# Designing a minibinder against lactam utilization protein LamB

The binder covers a mixed surface on LamB: an exposed strand edge, a nonpolar patch beside it, a histidine-rich hollow, one face of a helix and the chain's C-terminal stretch.

Target sequence, possibly one domain of the protein: MPLLDLANIACGFHAGDAATMVRTVQLAKKHHKLVGAHPGLPDKEGFGRRLMDIPAETLYAQVLYQVGALKAVLDAEGMRLNHIKPHGKLYRMIKDDEAVGRACMRAISTFGVPFVGLPGTRHEALCEEFGVEFVPEFFPDLWYDDEGQTVPIL

Starting 79-residue binder: QSDEEVYEELLEKFRKKFGEENVSGKFKLIENDEYVYFFFTLFGEPVLPVVDKDDFDNLDNVIVLELDGFGVDIYSVPL

The two are predicted to dock like this:
Amino acid sequence: MPLLDLANIACGFHAGDAATMVRTVQLAKKHHKLVGAHPGLPDKEGFGRRLMDIPAETLYAQVLYQVGALKAVLDAEGMRLNHIKPHGKLYRMIKDDEAVGRACMRAISTFGVPFVGLPGTRHEALCEEFGVEFVPEFFPDLWYDDEGQTVPIL
Amino acid sequence: QSDEEVYEELLEKFRKKFGEENVSGKFKLIENDEYVYFFFTLFGEPVLPVVDKDDFDNLDNVIVLELDGFGVDIYSVPL
């Protein structure tokens, strides 16, 4: 699967909202993307990249809410949820904090789609435990090519 | 509004929203028939704000792209 055929759409917490999520899904549809949910921390000012001390059961609810909302928008457009890849600090917290990781993976397991993560970390171990298909990300250290290499475009 | 004027307006709006220390960029773009893609750094990561050419005078909400290890991240950012 070419890298530019896959999209991760923010679910309204770190970026976006209900109306813009609909528009973003429609944009991805126009450009023939396979769409995953990109849930994040409730921190628009920090773009979901700042540490937040949120209880694990609250994170369970927040992940469930975000992925469910995006799935509903996808269903409305006749598309399917292809995968889940968390954003920013949440992605790292799932790997680094057992209670957070377990709560979030429990929420993710509701949807029956692959989780995209870092091989050899708690991401992979949690997927195995909760019966979630694990997909390793291709290049965790990708960079933009100002001189003709890969640049993300629609 | 010229591409450079749009760039400067976007940069100012991003800095106001996210903090001046968290946003930087140089005037640089790529484009096709539909979109203009700018090059910013947001919280230390390269991102591309995208403006639809049909909406060039309305910068109240923009799409932001970021290359991910699994596809392209697409964010909608109100400004």

All structures and binding changes here are computed predictions, not measurements. Each variant is built on the best design so far, called the template, and compared with it. Substituted residues belong to the binder, and the partners they touch belong to the target.

## F70→Y and D73→E

F70 rests against target L6, H83, K85, V116 and V135, while D73 hydrogen-bonds to N8 and touches H38. Would a tyrosine and a longer acid be expected to hold more firmly?

No, predicted binding is far weaker. No reliable pose emerges, so contacts cannot tell us which substitution is responsible.

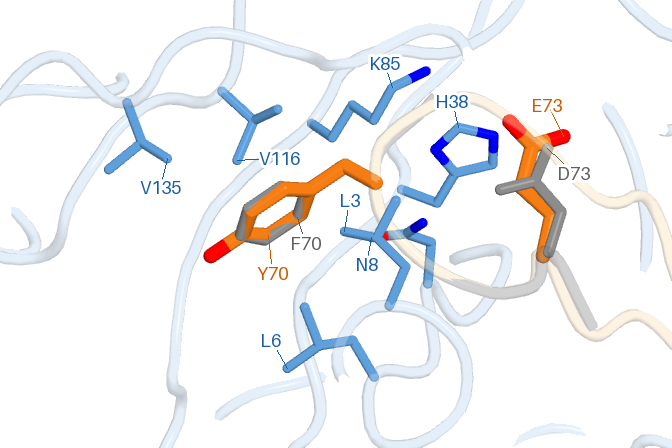
F70→Y and D73→E near target L6, N8, H38 and V116, with old side chains gray, new ones orange and target residues blue. The close-ups each come from a single predicted structure, whose polar contacts are dashed; the discussion ignores those that don't recur across predictions.

## L67→D and G71→Q

L67 nestles among target L3, L142, Y144 and P152, and G71 only grazes L3, L6 and N8. Is this polar pair predicted to give tighter binding, and so worth making?

No, it is expected to bind far worse. Q71 hydrogen-bonds to N8 and D67 to W143, but D67 also approaches target D141. Repulsion and lost nonpolar packing may outweigh the new bonds.

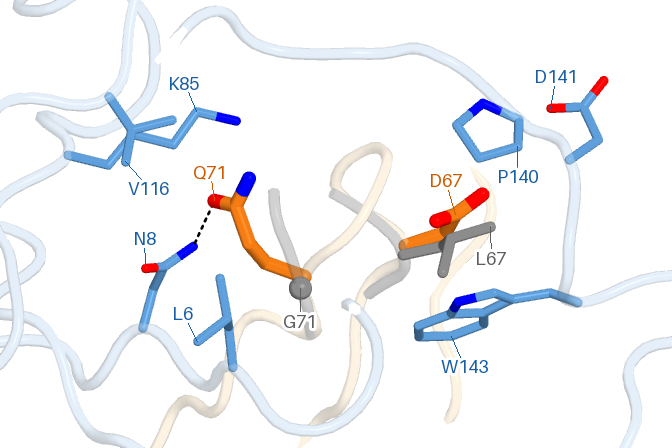
L67→D and G71→Q with target L6, N8, D141 and W143.

## L65→F and D73→T

L65 lies against target P152, I153 and L154, and D73 bonds to N8. Does a ring at one site and a threonine at the other carry a penalty?

Yes, a large predicted one. The model cannot place this binder with confidence, leaving the cause open.

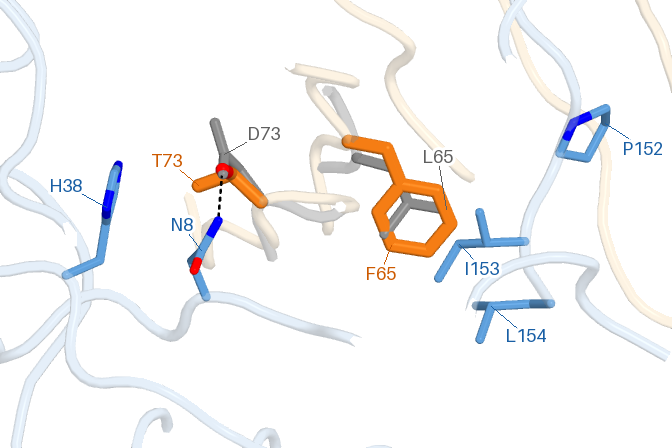
L65→F and D73→T with target N8, H38, P152, I153 and L154.

## E34→D, E45→S, F70→H and D73→Q

E34 forms a salt bridge with target K30, E45 touches R49, F70 fills the patch by V116, and D73 meets N8. Better, worse or a tie?

Far worse, by prediction. With four changes and no trustworthy pose, we cannot single out a culprit.

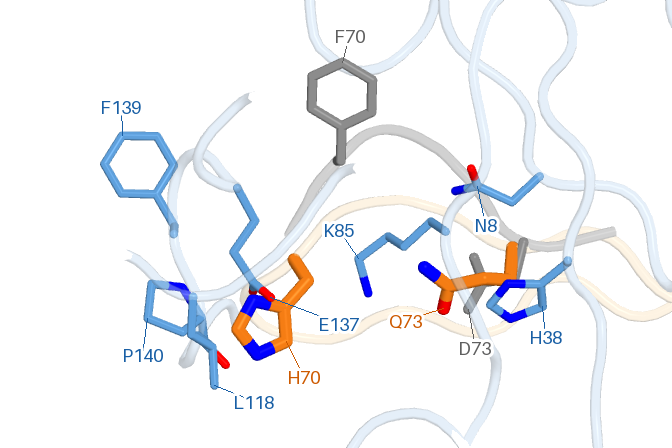
F70→H and D73→Q, overlaid on the template's pose, with target N8, H38, K85 and E137.

## L65→F and L67→I

Both leucines lean on the target's C-terminal stretch and share P152. Are other hydrophobic shapes predicted to grip it more firmly?

No, the modelled grip is much weaker. F65 now touches target M1 and I67 touches I153, while the binder's links to K30 and H31 disappear. Shape seems to matter as well as hydrophobicity.

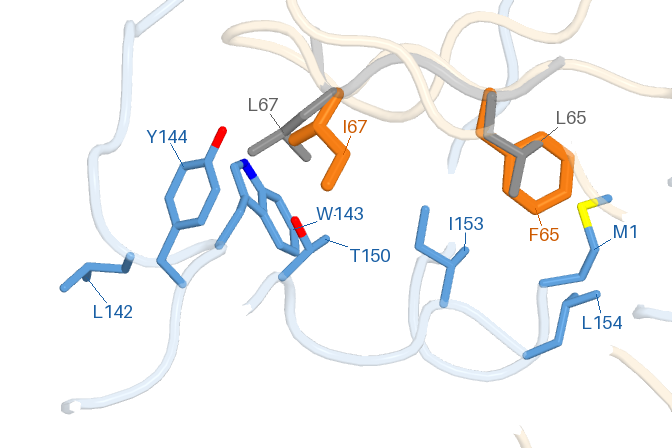
L65→F and L67→I with target M1, L142, Y144, I153 and L154.

## I30→T, E34→I, I63→L and F70→I

I30 touches target V151, E34 pairs with K30, I63 meets L27, and F70 occupies the nonpolar patch. Does this set merit synthesis?

No, it is expected to bind far worse. T30 and I34 have no lasting partners, L63 keeps L27, and I70 keeps L6 and V116 but loses H83, K85 and V135. Several losses plausibly add up.

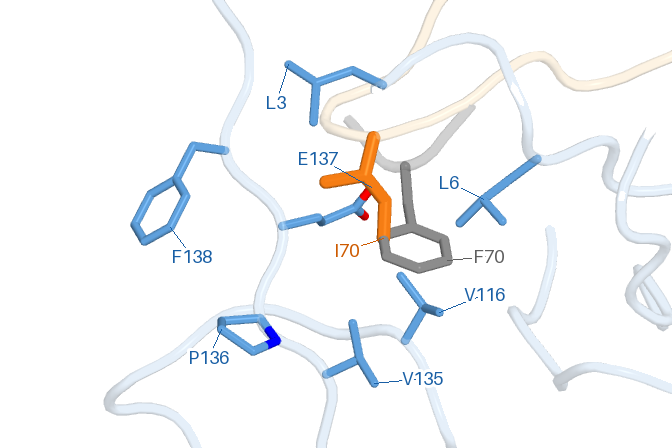
F70→I with target L3, L6, V116 and E137.

## F43→S and G69→V

F43 covers target G46 and F47, and G69 makes a backbone hydrogen bond with F138. Is there any cost to shrinking one and enlarging the other?

Yes, the computed cost is heavy, and no dependable pose remains. Serine offers little packing surface and valine may strain a glycine turn, but both explanations are conjecture.

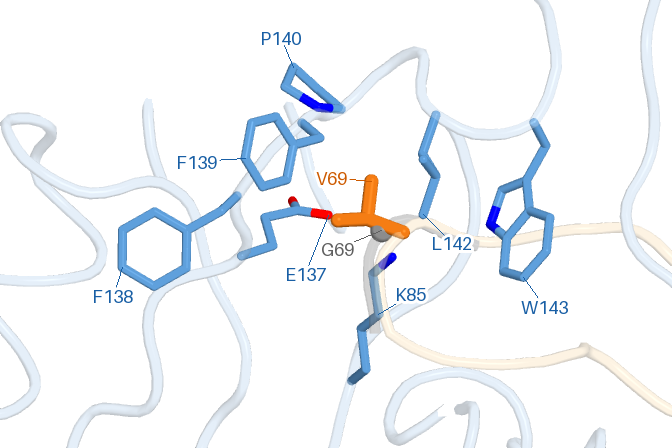
G69→V with target K85, E137, F138 and W143.

## Y35→F and F43→G

Y35 hydrogen-bonds to target H31 and touches L154, while F43 sits on G46 and F47. Where does this variant rank?

Far below the template in predicted binding. F35 touches L27 and H31 but lacks the bonding hydroxyl, and G43 loses its contacts. Either loss could matter.

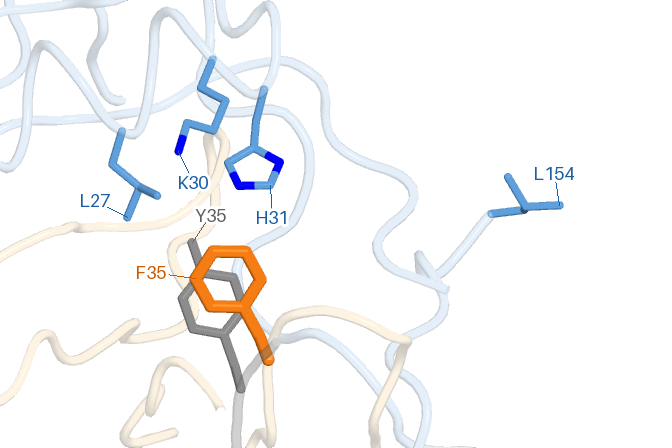
Y35→F with target L27, K30, H31 and L154.

## F18→V, K28→A, L42→P and F70→L

F18 and L42 press on target F47, L42 also bonds to R49 through its backbone, K28 brushes D146, and F70 lies by V116. Would these replacements strengthen the modelled hold?

No, the predicted hold is far weaker, with no credible pose. Proline may disrupt the binder strand containing position 42, though nothing isolates that effect.

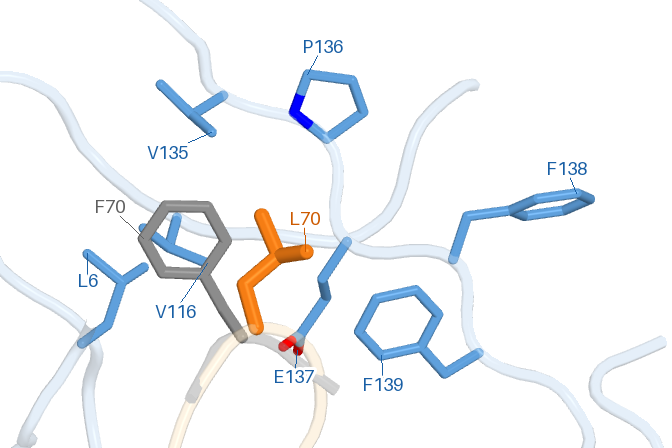
F70→L with target L6, V116, V135 and F138.

## Y35→R and D73→R

Y35 bonds to target H31, and D73 sits by N8 and H38. Are two arginines worth making?

No, predicted binding falls sharply, and the model settles on no convincing pose. Long cationic side chains may fit poorly near target K30 and K85.

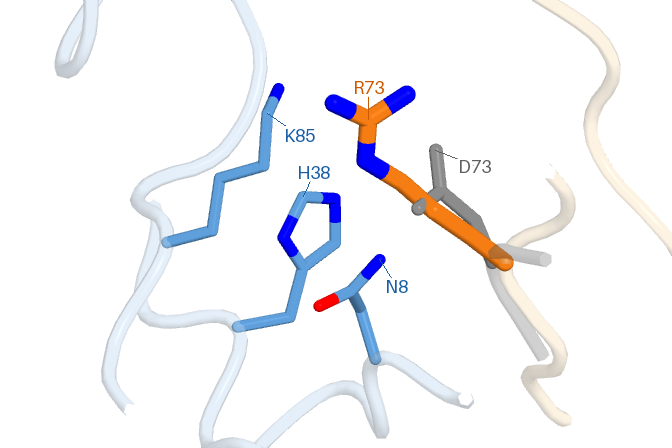
D73→R, overlaid on the template's pose, with target N8, H38 and K85.

## G71→L and V72→Q

G71 skims the target's strand edge, where V72 pairs its backbone with L6 and N8 and touches L4 and P152. Do larger side chains bring a penalty?

Yes, a severe one in the prediction, with the placement uncertain. Both replacements tried at G71 add bulk, so crowding is possible but unproven.

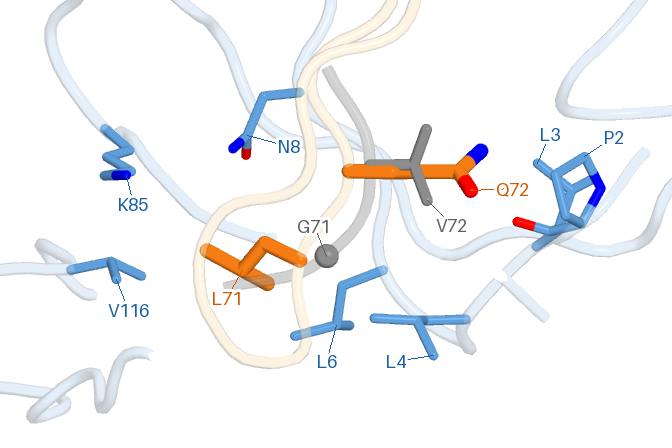
G71→L and V72→Q with target L3, L4, L6 and N8.

## K28→Y and F39→L

K28 hardly reaches target D146, and F39 rests on V151. Is this a gain, a loss or a draw?

It is a predicted loss. Y28 merely brushes Q149, L39 leaves V151, and binder P46 and L48 lose Y144. Packing along the target's C-terminal stretch appears to loosen.

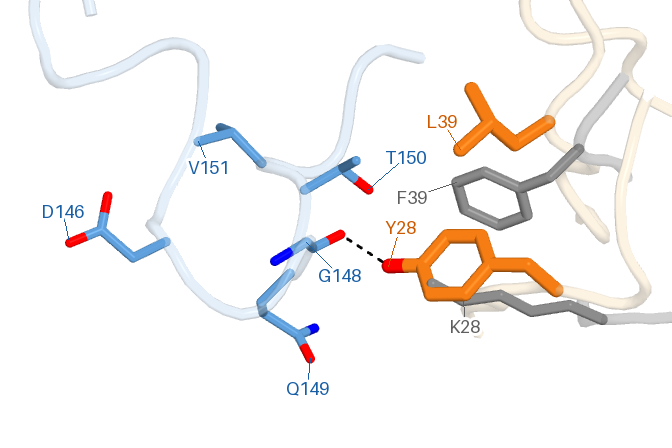
K28→Y and F39→L with target D146, Q149 and V151.

## F39→M and D73→S

F39 touches target V151, and D73 meets N8 and H38. Would methionine and serine be expected to bind more firmly?

No, much less firmly in the model. Yet M39 keeps V151, and S73 hydrogen-bonds to both N8 and H38, so these contacts explain little. The missing negative charge, or binder Y35's lost bond to H31, may contribute.

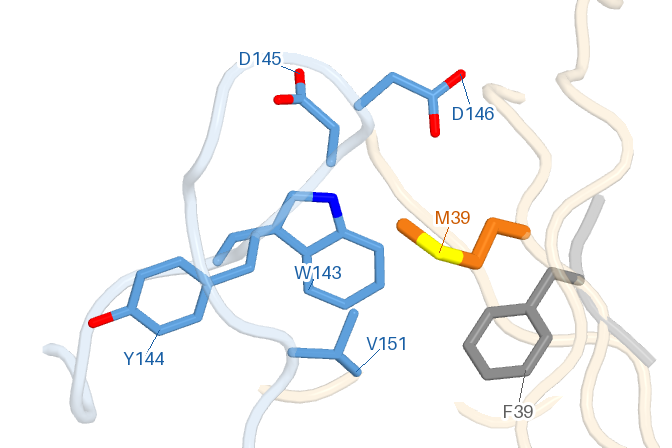
F39→M with target Y144, D146 and V151.

## L67→M and S76→V

L67 contacts target L3, L142, Y144 and P152, while S76 touches T20 and pairs its backbone with G16. Is this variant a good candidate, with tighter binding predicted?

No, it is predicted to bind worse. M67 touches only L142 and W143, and V76 keeps T20 but loses the G16 bond. Both changes may weaken the fit.

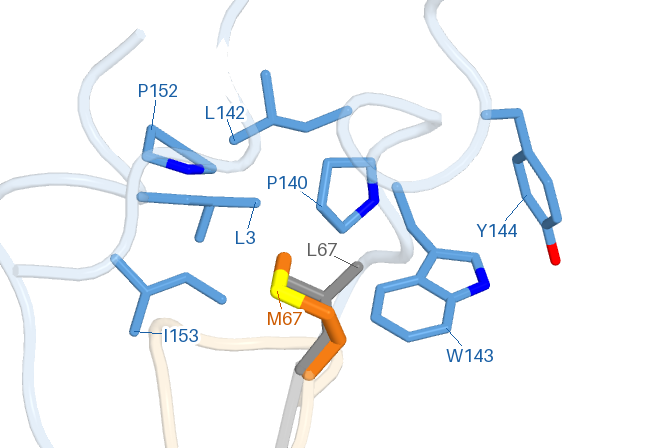
L67→M with target L3, L142, W143 and Y144.

## P46→R, I63→Y, F70→Y and V72→I

P46 contacts target Y144, I63 meets L27, F70 fills the nonpolar patch, and V72 pairs with the strand edge. Is there a penalty for enlarging all four?

None; predicted binding improves, and all four pass into the new template. R46 keeps Y144, Y63 adds T24, Y70 retains most of the patch, and I72 reaches I153 while preserving its backbone bonds. Fuller packing may help, though no single substitution can claim the credit. Tolerance of Y70 here casts suspicion on D73→E in the first variant.

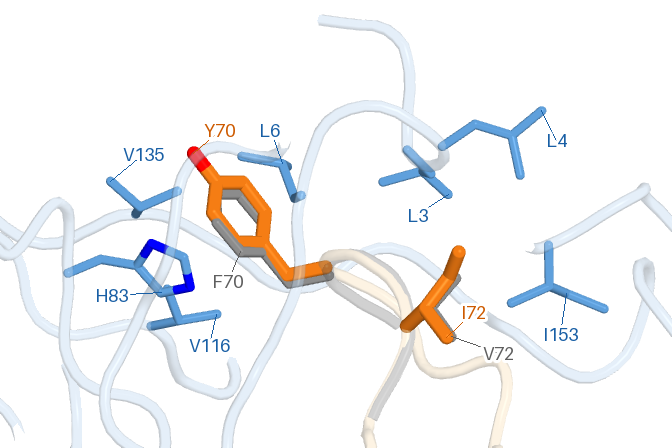
F70→Y and V72→I with target L6, H83, V116, V135 and I153.

## E21→K and V47→Y

Neither binder E21 nor V47 has a persistent partner on the target. Better, worse or unchanged?

Better, by prediction, and both substitutions join the template. K21 stays out of contact, whereas Y47 packs against target F47 and hydrogen-bonds to R49. The tyrosine is the likelier contributor, since it offers both a ring and a hydroxyl, but it is not tested alone.

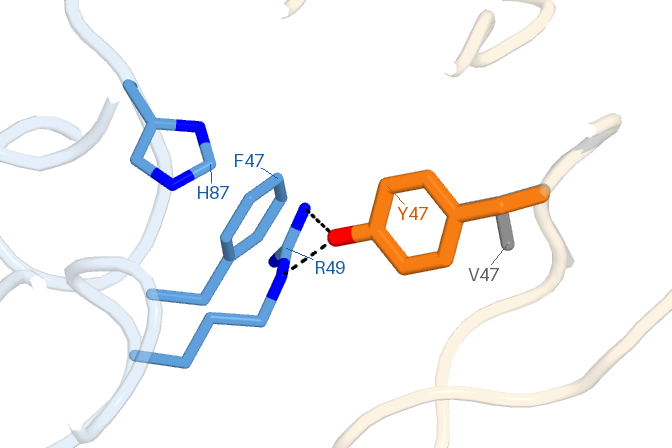
Binder V47→Y with target F47, R49 and H87.

## D68→T and Y75→D

D68 forms a salt bridge with target K85, close to E137. Y75 fills the hollow lined by A10, H14, A15, H38, F47 and H87, hydrogen-bonding to H38 and H87. Are these replacements predicted to hold more tightly?

No, the computed hold is far looser. T68 gives up the salt bridge, and D75 bonds to H14 but loses H38 and H87. Aspartate is probably too short to span the hollow.

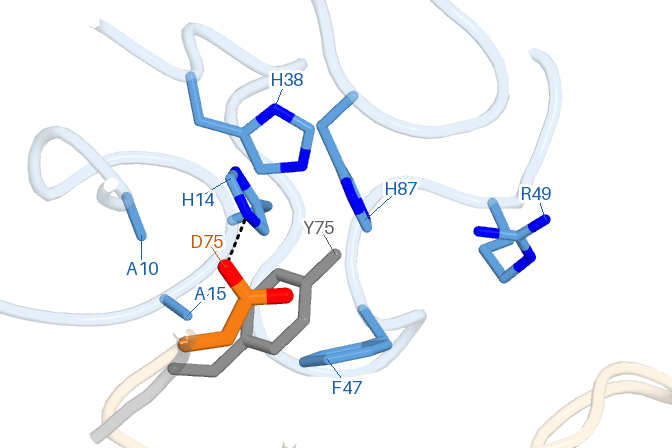
Y75→D with target H14, H38, F47 and H87.

## L67→I and Y75→D

In this template L67 touches target W143, T150 and I153, and Y75 occupies the hollow. Is this pairing worth synthesizing?

No, far weaker binding is expected. I67 retains only W143, and D75 again loses H38 and H87, so both sites seem underpacked.

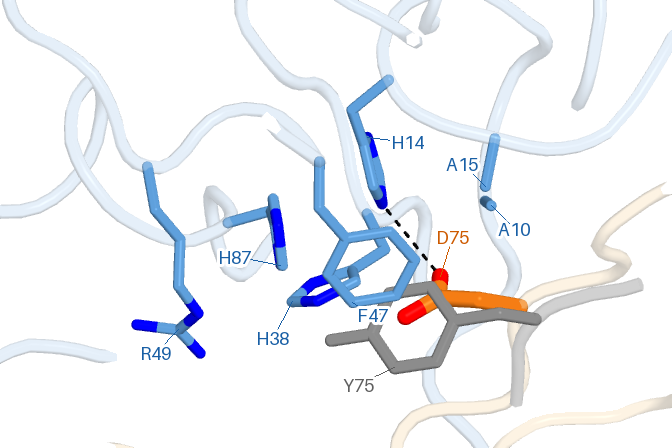
Y75→D with target H14, A15, H38, F47 and H87.

## V50→Q and Y75→D

V50 makes no sustained target contact, while Y75 bonds to target H38 and H87. Does this combination cost anything?

Yes, a great deal of predicted binding. Q50 remains away from the target, and D75 again trades those two histidines for H14. Three large losses sharing Y75→D point strongly to the missing tyrosine.

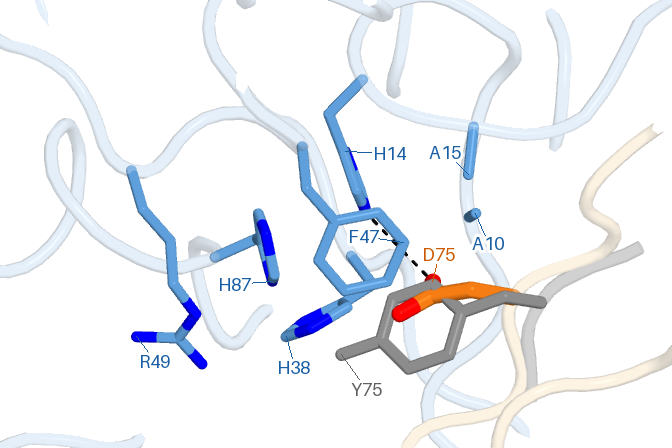
Y75→D with target A10, H14, H38 and H87.

## What this target wants

The best design carries E21→K, P46→R, V47→Y, I63→Y, F70→Y and V72→I. It is predicted to bind far better than the start, with a confidently modelled interface.

Its sequence: QSDEEVYEELLEKFRKKFGEKNVSGKFKLIENDEYVYFFFTLFGERYLPVVDKDDFDNLDNVYVLELDGYGIDIYSVPL

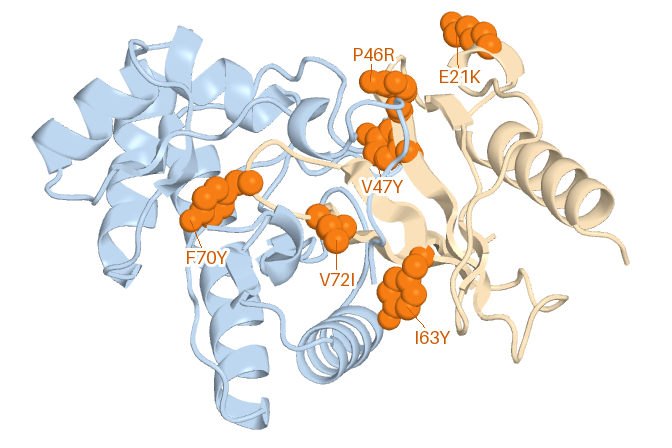
The final complex, with the target pale blue, the binder pale orange and side chains that differ from the start as orange spheres.

The predictions favor a binder strand whose backbone at 72, 74 and 76 pairs with target L6, N8, A10 and G16. Around it they favor F or Y at 70 on the L6/V116/V135 patch, a branched hydrophobe at 72, aspartate at 73 beside N8, and tyrosine at 75 among the histidines.

Farther out, they favor binder F18, L42, F43 and Y47 around target F47, Y63 against T24 and L27, and leucines at 65 and 67 on the C-terminal stretch. Binder Y35 supplies a hydrogen bond to target H31, and acids at 34, 66 and 68 pair with K30, R49 and K85.

The predictions disfavor shrinking the contacting aromatics, replacing D73 or L67, and enlarging G69 or G71. Because every variant combines substitutions, these preferences are inferences, best supported where losses recur, as at 73 and 75.